Side-chain swaps in a minibinder against a Paenibacillus DinB-like protein

The starting design is a 72-residue minibinder, modelled against a DinB-like domain-containing protein from Paenibacillus.

Target sequence: MSSVSVELASYLNTHEQLVQATRGLSDEQLRWKAEPSSWSVTEVLAHLADHSIVVSFRIRDILADTKVQLPAFQQDAWVSGQHSNQGQAADSLELFRSLLHYNSLLLGRLSPAEWEKSGINFKGETVRITDIVRGFTAHVERHLAQIERVKRGAQASQAAPAASAAQASQQAAL

Starting binder: MRDRRRYSRAAQREILRQVREKVRRSGGKYLRPYRRLRAAFRRGDPSAEIDAILLEAAREIGDPTLADLIFL

The predicted pose of the binder on its target:
Amino acid sequence: MSSVSVELASYLNTHEQLVQATRGLSDEQLRWKAEPSSWSVTEVLAHLADHSIVVSFRIRDILADTKVQLPAFQQDAWVSGQHSNQGQAADSLELFRSLLHYNSLLLGRLSPAEWEKSGINFKGETVRITDIVRGFTAHVERHLAQIERVKRGAQASQAAPAASAAQASQQAAL
Amino acid sequence: MRDRRRYSRAAQREILRQVREKVRRSGGKYLRPYRRLRAAFRRGDPSAEIDAILLEAAREIGDPTLADLIFL
């Protein structure tokens, strides 16, 4: 299997990873925040959909030879400015899936030489399309870990009253 | 032969701006990485050292958007 085929397969698999990570969460759990300034699962998913929009522009500008310096991604500002926790996690997942599909059709048309085409990122570094696709997958993996931590916090916050009641019953029996 | 370049001045300012905004919004847990980044940029440290600070802070704080700054 070529390196490009592996990268595209990993790219496409990121939607299923997100679906599995968020399966069975209630609306309350999806919107739960450990602190007012921390992201909920809903906000992380919105951020991932927004990142796919940004990556979609970056790939297209490289292929079009626009010579535009690729913009910095304003992570916190986009999530807060869009009121992302008032949205639906399912809508973010749907956009993420649709962009994966649409971009995979584009990427599947590229020659090996086109996969090596590059632009200049905000840092002044040369980045190839293959680097961008690999970086997309790594970015999702970092946020999957974040989703697991937030999910455990949301679930623990709902389970704690039941566990305390069970402990009180056991202590009363002694 | 392949050198690890320094972040451009624009990238340095943007990284510091985004981390400083986290300090403002979220409080003192971002102060240590902010101060470390500022000192490292002042020393002219290569991007590899900056990336290491961001990755460590992302893991310790549990905020992967600090790691995401590597790929602005």

All structures and effects on binding here are computed guesses, not measured results.

The binder sits mainly on its helices 1 and 4. Helix 1 runs past the target's F122 and K123 and along its A72–D76 stretch. Helix 4 lies against the target's W39, Q75 and the helix bearing H139, R142, H143 and Q146, and the binder's last residue reaches target R58. Each step alters the parent, meaning the best design so far. Swaps always name binder residues.

Step 1. D68→S + F71→I. Binder D68 packs on target Q75 and H139, hydrogen-bonds to H139 and H143, and forms a salt bridge with R142, on which binder F71 also packs. This pair is flagged as probably far looser than the parent. No reliable pose emerges. Serine lacks the charge and isoleucine the flat ring that may suit R142, but either loss could be responsible.

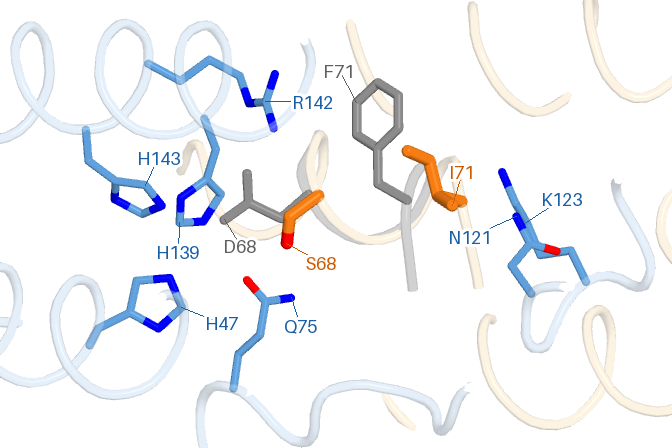
D68→S + F71→I laid onto the parent's pose near target H139, R142 and H143, with old side chains gray, new ones orange and target residues blue. Throughout, dashed lines are the polar contacts of just the one model drawn; only those that persist from model to model count as bonds in the text.

Step 2. K22→Q + I70→L. Binder K22 forms a salt bridge with target D76, and the I70 backbone hydrogen-bonds to target K123. The prediction suggests much poorer binding. Q22 still hydrogen-bonds to D76, L70 keeps the backbone bond, and binder L69 adds another to K123. The lost charge pair or the altered branching at position 70 might explain the drop.

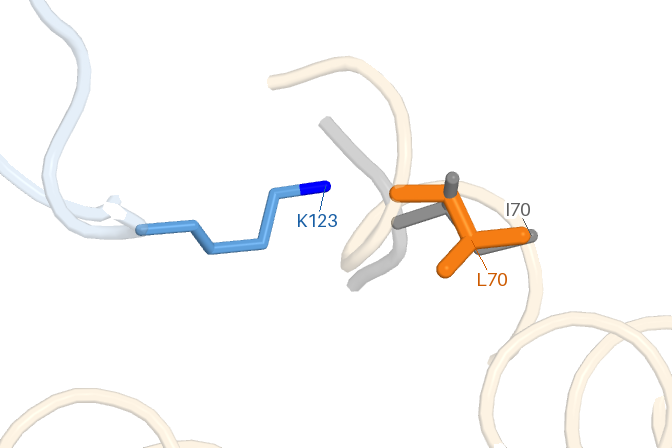
I70→L beside target K123.

Step 3. T65→V. The threonine packs on target W39 and Q75, and its backbone hydrogen-bonds to Q75. The likely effect is that binding gets neither stronger nor weaker, and the parent stays. Valine, nearly the same shape, keeps all these contacts, so the hydroxyl seems dispensable.

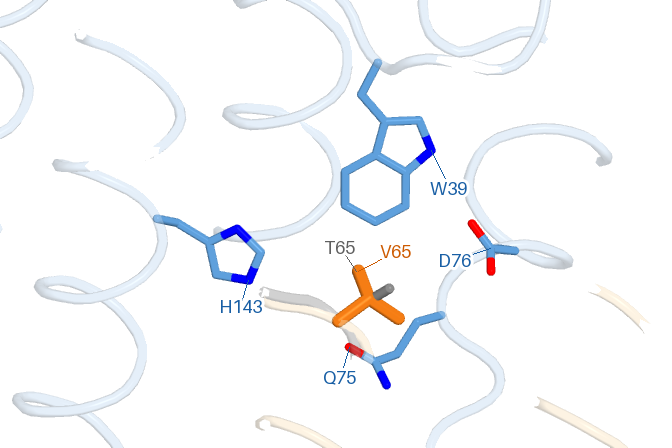
T65→V among target W39, Q75, D76 and H143.

Step 4. K22→R + L69→Y. Binder K22 pairs with target D76, while L69 only grazes target Q75 and K123. In this variant, the predicted interaction is greatly weakened. Its placement on the target is uncertain. Arginine keeps the positive charge, which casts some suspicion on the bulky tyrosine, but neither swap is tried alone.

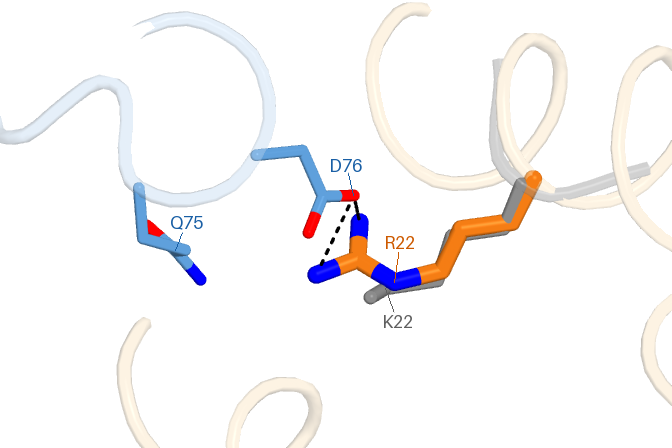
K22→R near target Q75 and D76.

Step 5. P64→D. The proline packs on target R142, H143 and Q146. With aspartate, modelled binding comes out far weaker than for the parent. D64 forms a salt bridge with target R149 but loses that packing. A charge pair apparently cannot replace the compact ring, which may also steady helix 4.

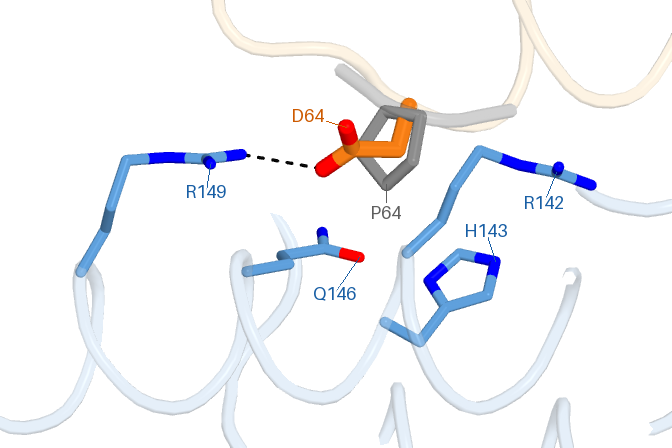
P64→D with target R142, H143, Q146 and R149.

Step 6. P64→F + L69→I. Binder P64 rests on target R142, H143 and Q146, and L69 brushes Q75 and K123. The pair is flagged as probably much looser than the parent. F64 finds no lasting contact, and I69 only skims target Q75 and F122. Binder I70 gains packing on K123, but D68 stops packing on H139. Proline's shape may matter more than hydrophobicity, though the second swap clouds that reading.

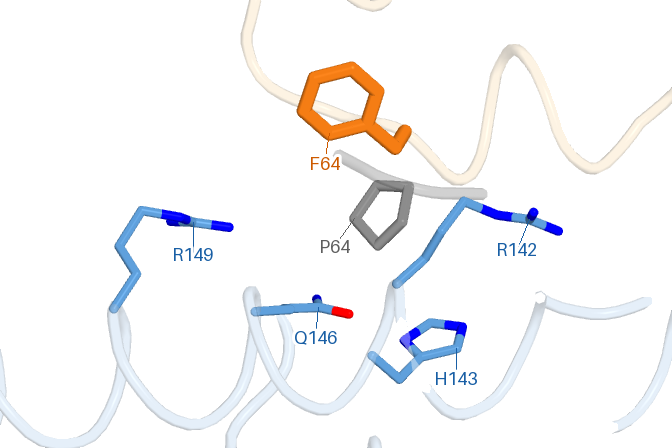
P64→F with target R142, H143, Q146 and R149.

Step 7. R25→M. The arginine lies at the rim, lightly touching target S37 and S80. The calculation suggests essentially unchanged binding, and the parent is kept. Methionine makes similarly faint contact, with target S37 and D76, so the charge probably contributes little.

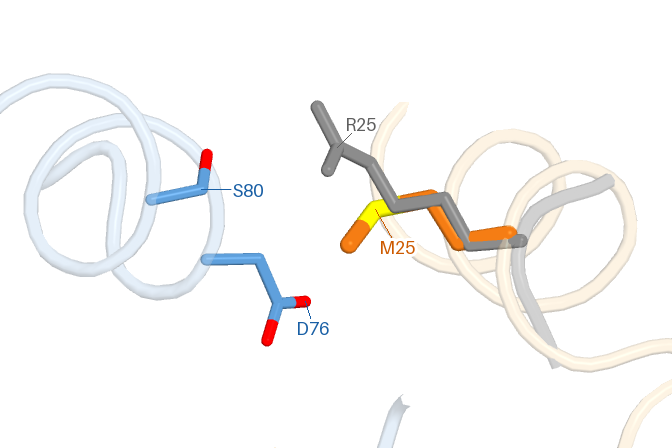
R25→M near target D76 and S80.

Step 8. P64→E + D68→Y. Both binder residues sit against target R142 and H143, the proline by packing and the aspartate through polar bonds. The likely effect is that binding gets far weaker. The variant has no dependable pose, plausibly because the proline's fit and the aspartate's bonds disappear together.

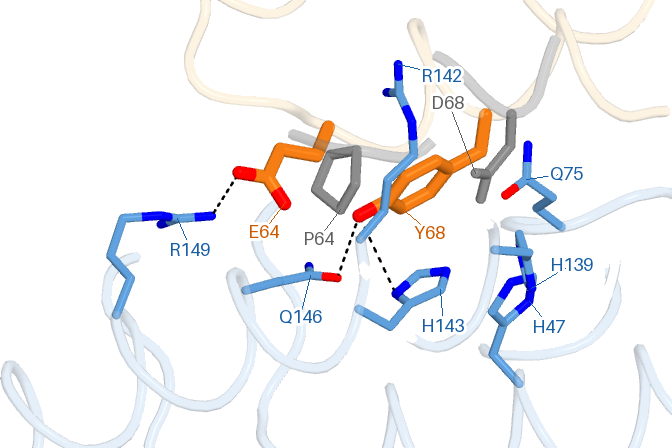
P64→E + D68→Y near target H139, R142, H143 and Q146.

Step 9. A10→F + L72→D. Binder A10, in helix 1, has no consistent contact. The terminal L72 packs on target A72 and F122, and its backbone hydrogen-bonds to target R58. In this variant, the predicted interaction is strengthened, and it becomes the parent. D72 gives up the packing but keeps the backbone bond, adding a salt bridge with R58 and a hydrogen bond to target H51. F10 just reaches F122, and the binder's L69 backbone bonds to target K123. An acid beside arginine and histidine is the more obvious explanation, but the phenylalanine may share the credit.

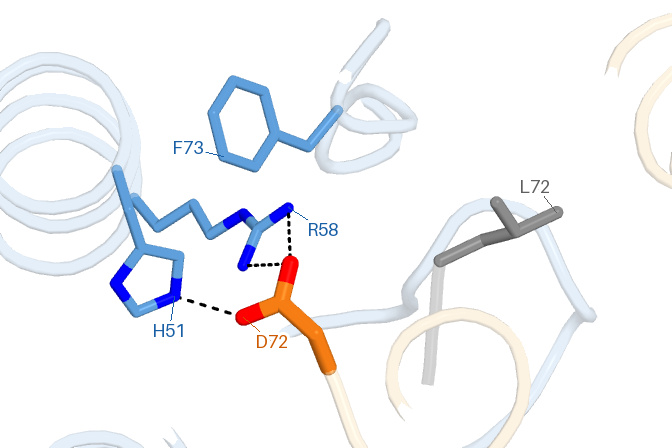
L72→D near target H51, R58 and F73, with the old binder laid onto the new pose.

Step 10. P64→D + D68→E. Binder P64 packs on target R142, H143 and Q146, and D68 bonds to H139, R142 and H143. With both swaps, computed binding comes out far weaker than for the parent. No trustworthy pose is found. P64→D was damaging by itself in step 5, so this says little about whether the longer acid fits at position 68.

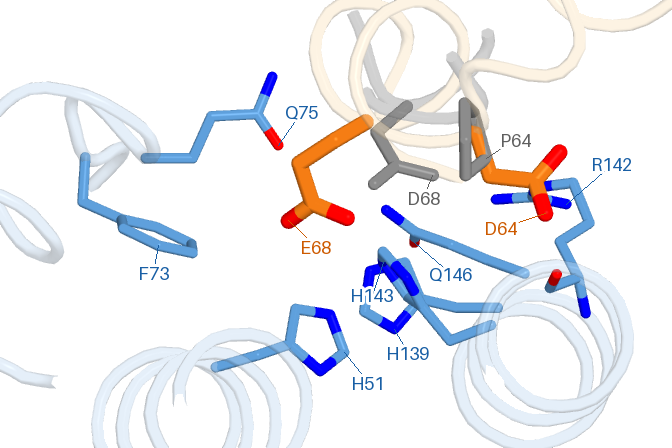
P64→D + D68→E near target H139, R142, H143 and Q146.

Step 11. R17→V + F71→S. Binder R17 hydrogen-bonds to target Q74, and F71 packs on target R142. These swaps are flagged as probably far looser than the parent. V17 hardly reaches Q74, and S71 replaces the packing with a hydrogen bond to R142. Binder Q18 now packs on Q74, while D72 trades its backbone bond to R58 for packing. As in step 1, losing the aromatic ring may hurt, but so may losing the arginine's reach.

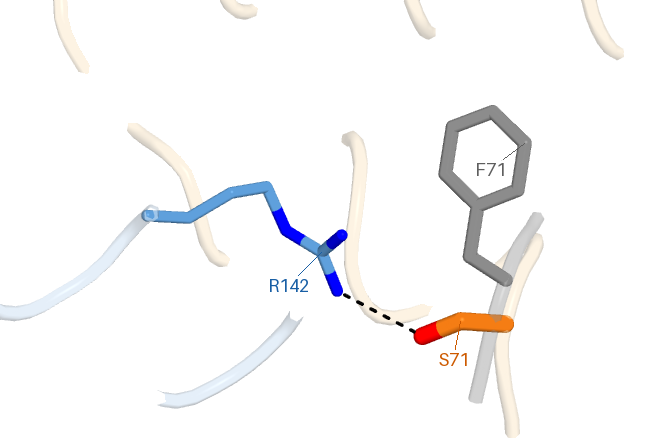
F71→S beside target R142.

Step 12. S26→G. The serine hydrogen-bonds to target S37. The model suggests binding is about the same, so the parent stands. Glycine loses the bond and keeps only a light touch on S37. Such a peripheral bond is probably worth little when water can stand in.

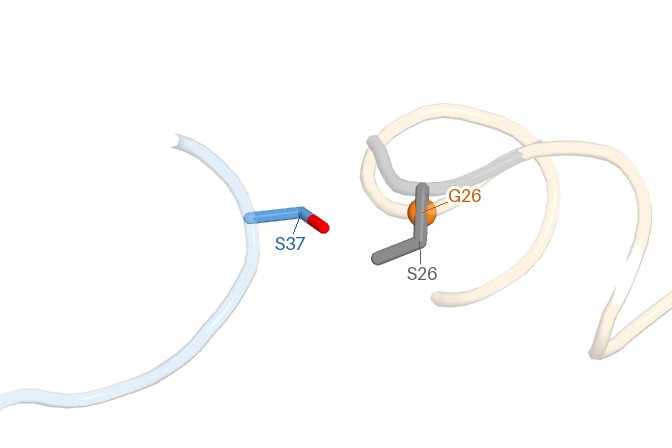
S26→G beside target S37.

Step 13. D68→Y, now alone. The aspartate packs on target Q75 and links H139, R142 and H143. The likely effect is that binding gets much weaker. The variant cannot be placed with confidence. A large neutral ring cannot form the salt bridge and probably crowds a site suited to a small acid.

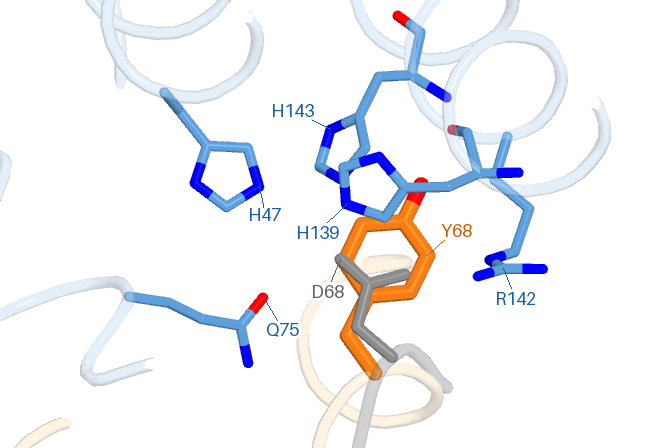
D68→Y laid onto the parent's pose among target H47, Q75, H139, R142 and H143.

Step 14. I70→Y. The isoleucine meets the target through a backbone hydrogen bond to K123. In this variant, the modelled interaction is sharply weakened. That bond survives, but binder P64 no longer packs on target R142, and D72 loses its backbone bond to R58. Isoleucine may help position helix 4, which would also fit step 2, though the contacts do not establish this.

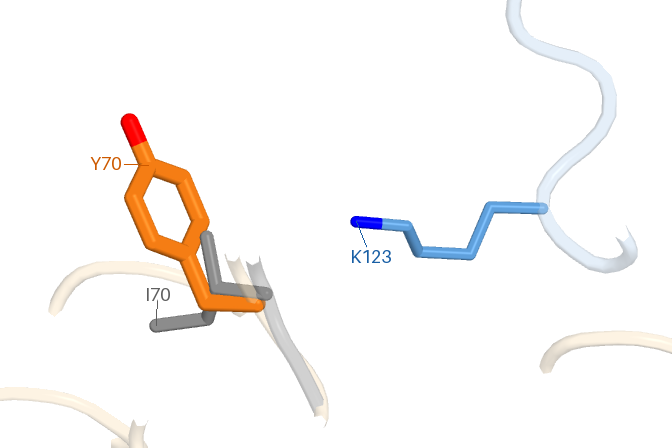
I70→Y beside target K123.

Step 15. A11→G. In the parent, this helix 1 alanine packs on target F122 and K123. With glycine, predicted binding comes out stronger, and the swap is kept. G11 makes a backbone-to-backbone hydrogen bond with F122. Binder S8 bonds to the backbones of F122 and K123, and Y7 packs on target E125, although D72 loses its backbone bond to R58. Removing the methyl group seems to let the two main chains draw closer.

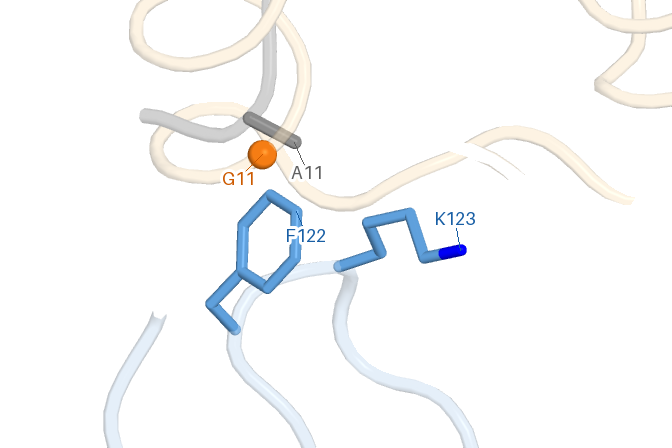
A11→G beside target F122 and K123.

The best design carries A10→F + A11→G + L72→D. It has a confidently modelled interface, in which F10 packs on target Q69 and F122, and is predicted to bind far better than the start.

Final binder: MRDRRRYSRFGQREILRQVREKVRRSGGKYLRPYRRLRAAFRRGDPSAEIDAILLEAAREIGDPTLADLIFD

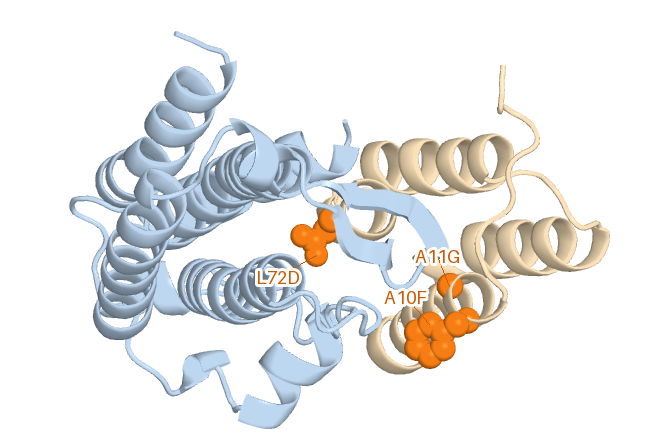
The final complex, with the target pale blue, the binder pale orange and side chains that differ from the start as orange spheres.

Against this target, the predictions favor keeping the binder's helix 4 anchors: proline at 64 against target R142, H143 and Q146, a short acid at 68 among H139, R142 and H143, and isoleucine at 70. They favor glycine at binder position 11, close to the backbone of the target's F122–K123 loop. They also favor an acid at 72 facing target H51 and R58 together with an aromatic ring at 10 near F122, a pair tested only jointly.

Binder R17, K22, L69 and F71 are prudent to keep, although each was changed only alongside another residue. Position 65 accepts threonine or valine, and rim positions 25 and 26 tolerate the swaps tried. The clearest things to avoid are aspartate at 64 and tyrosine at 68 or 70, each predicted to weaken binding greatly on its own.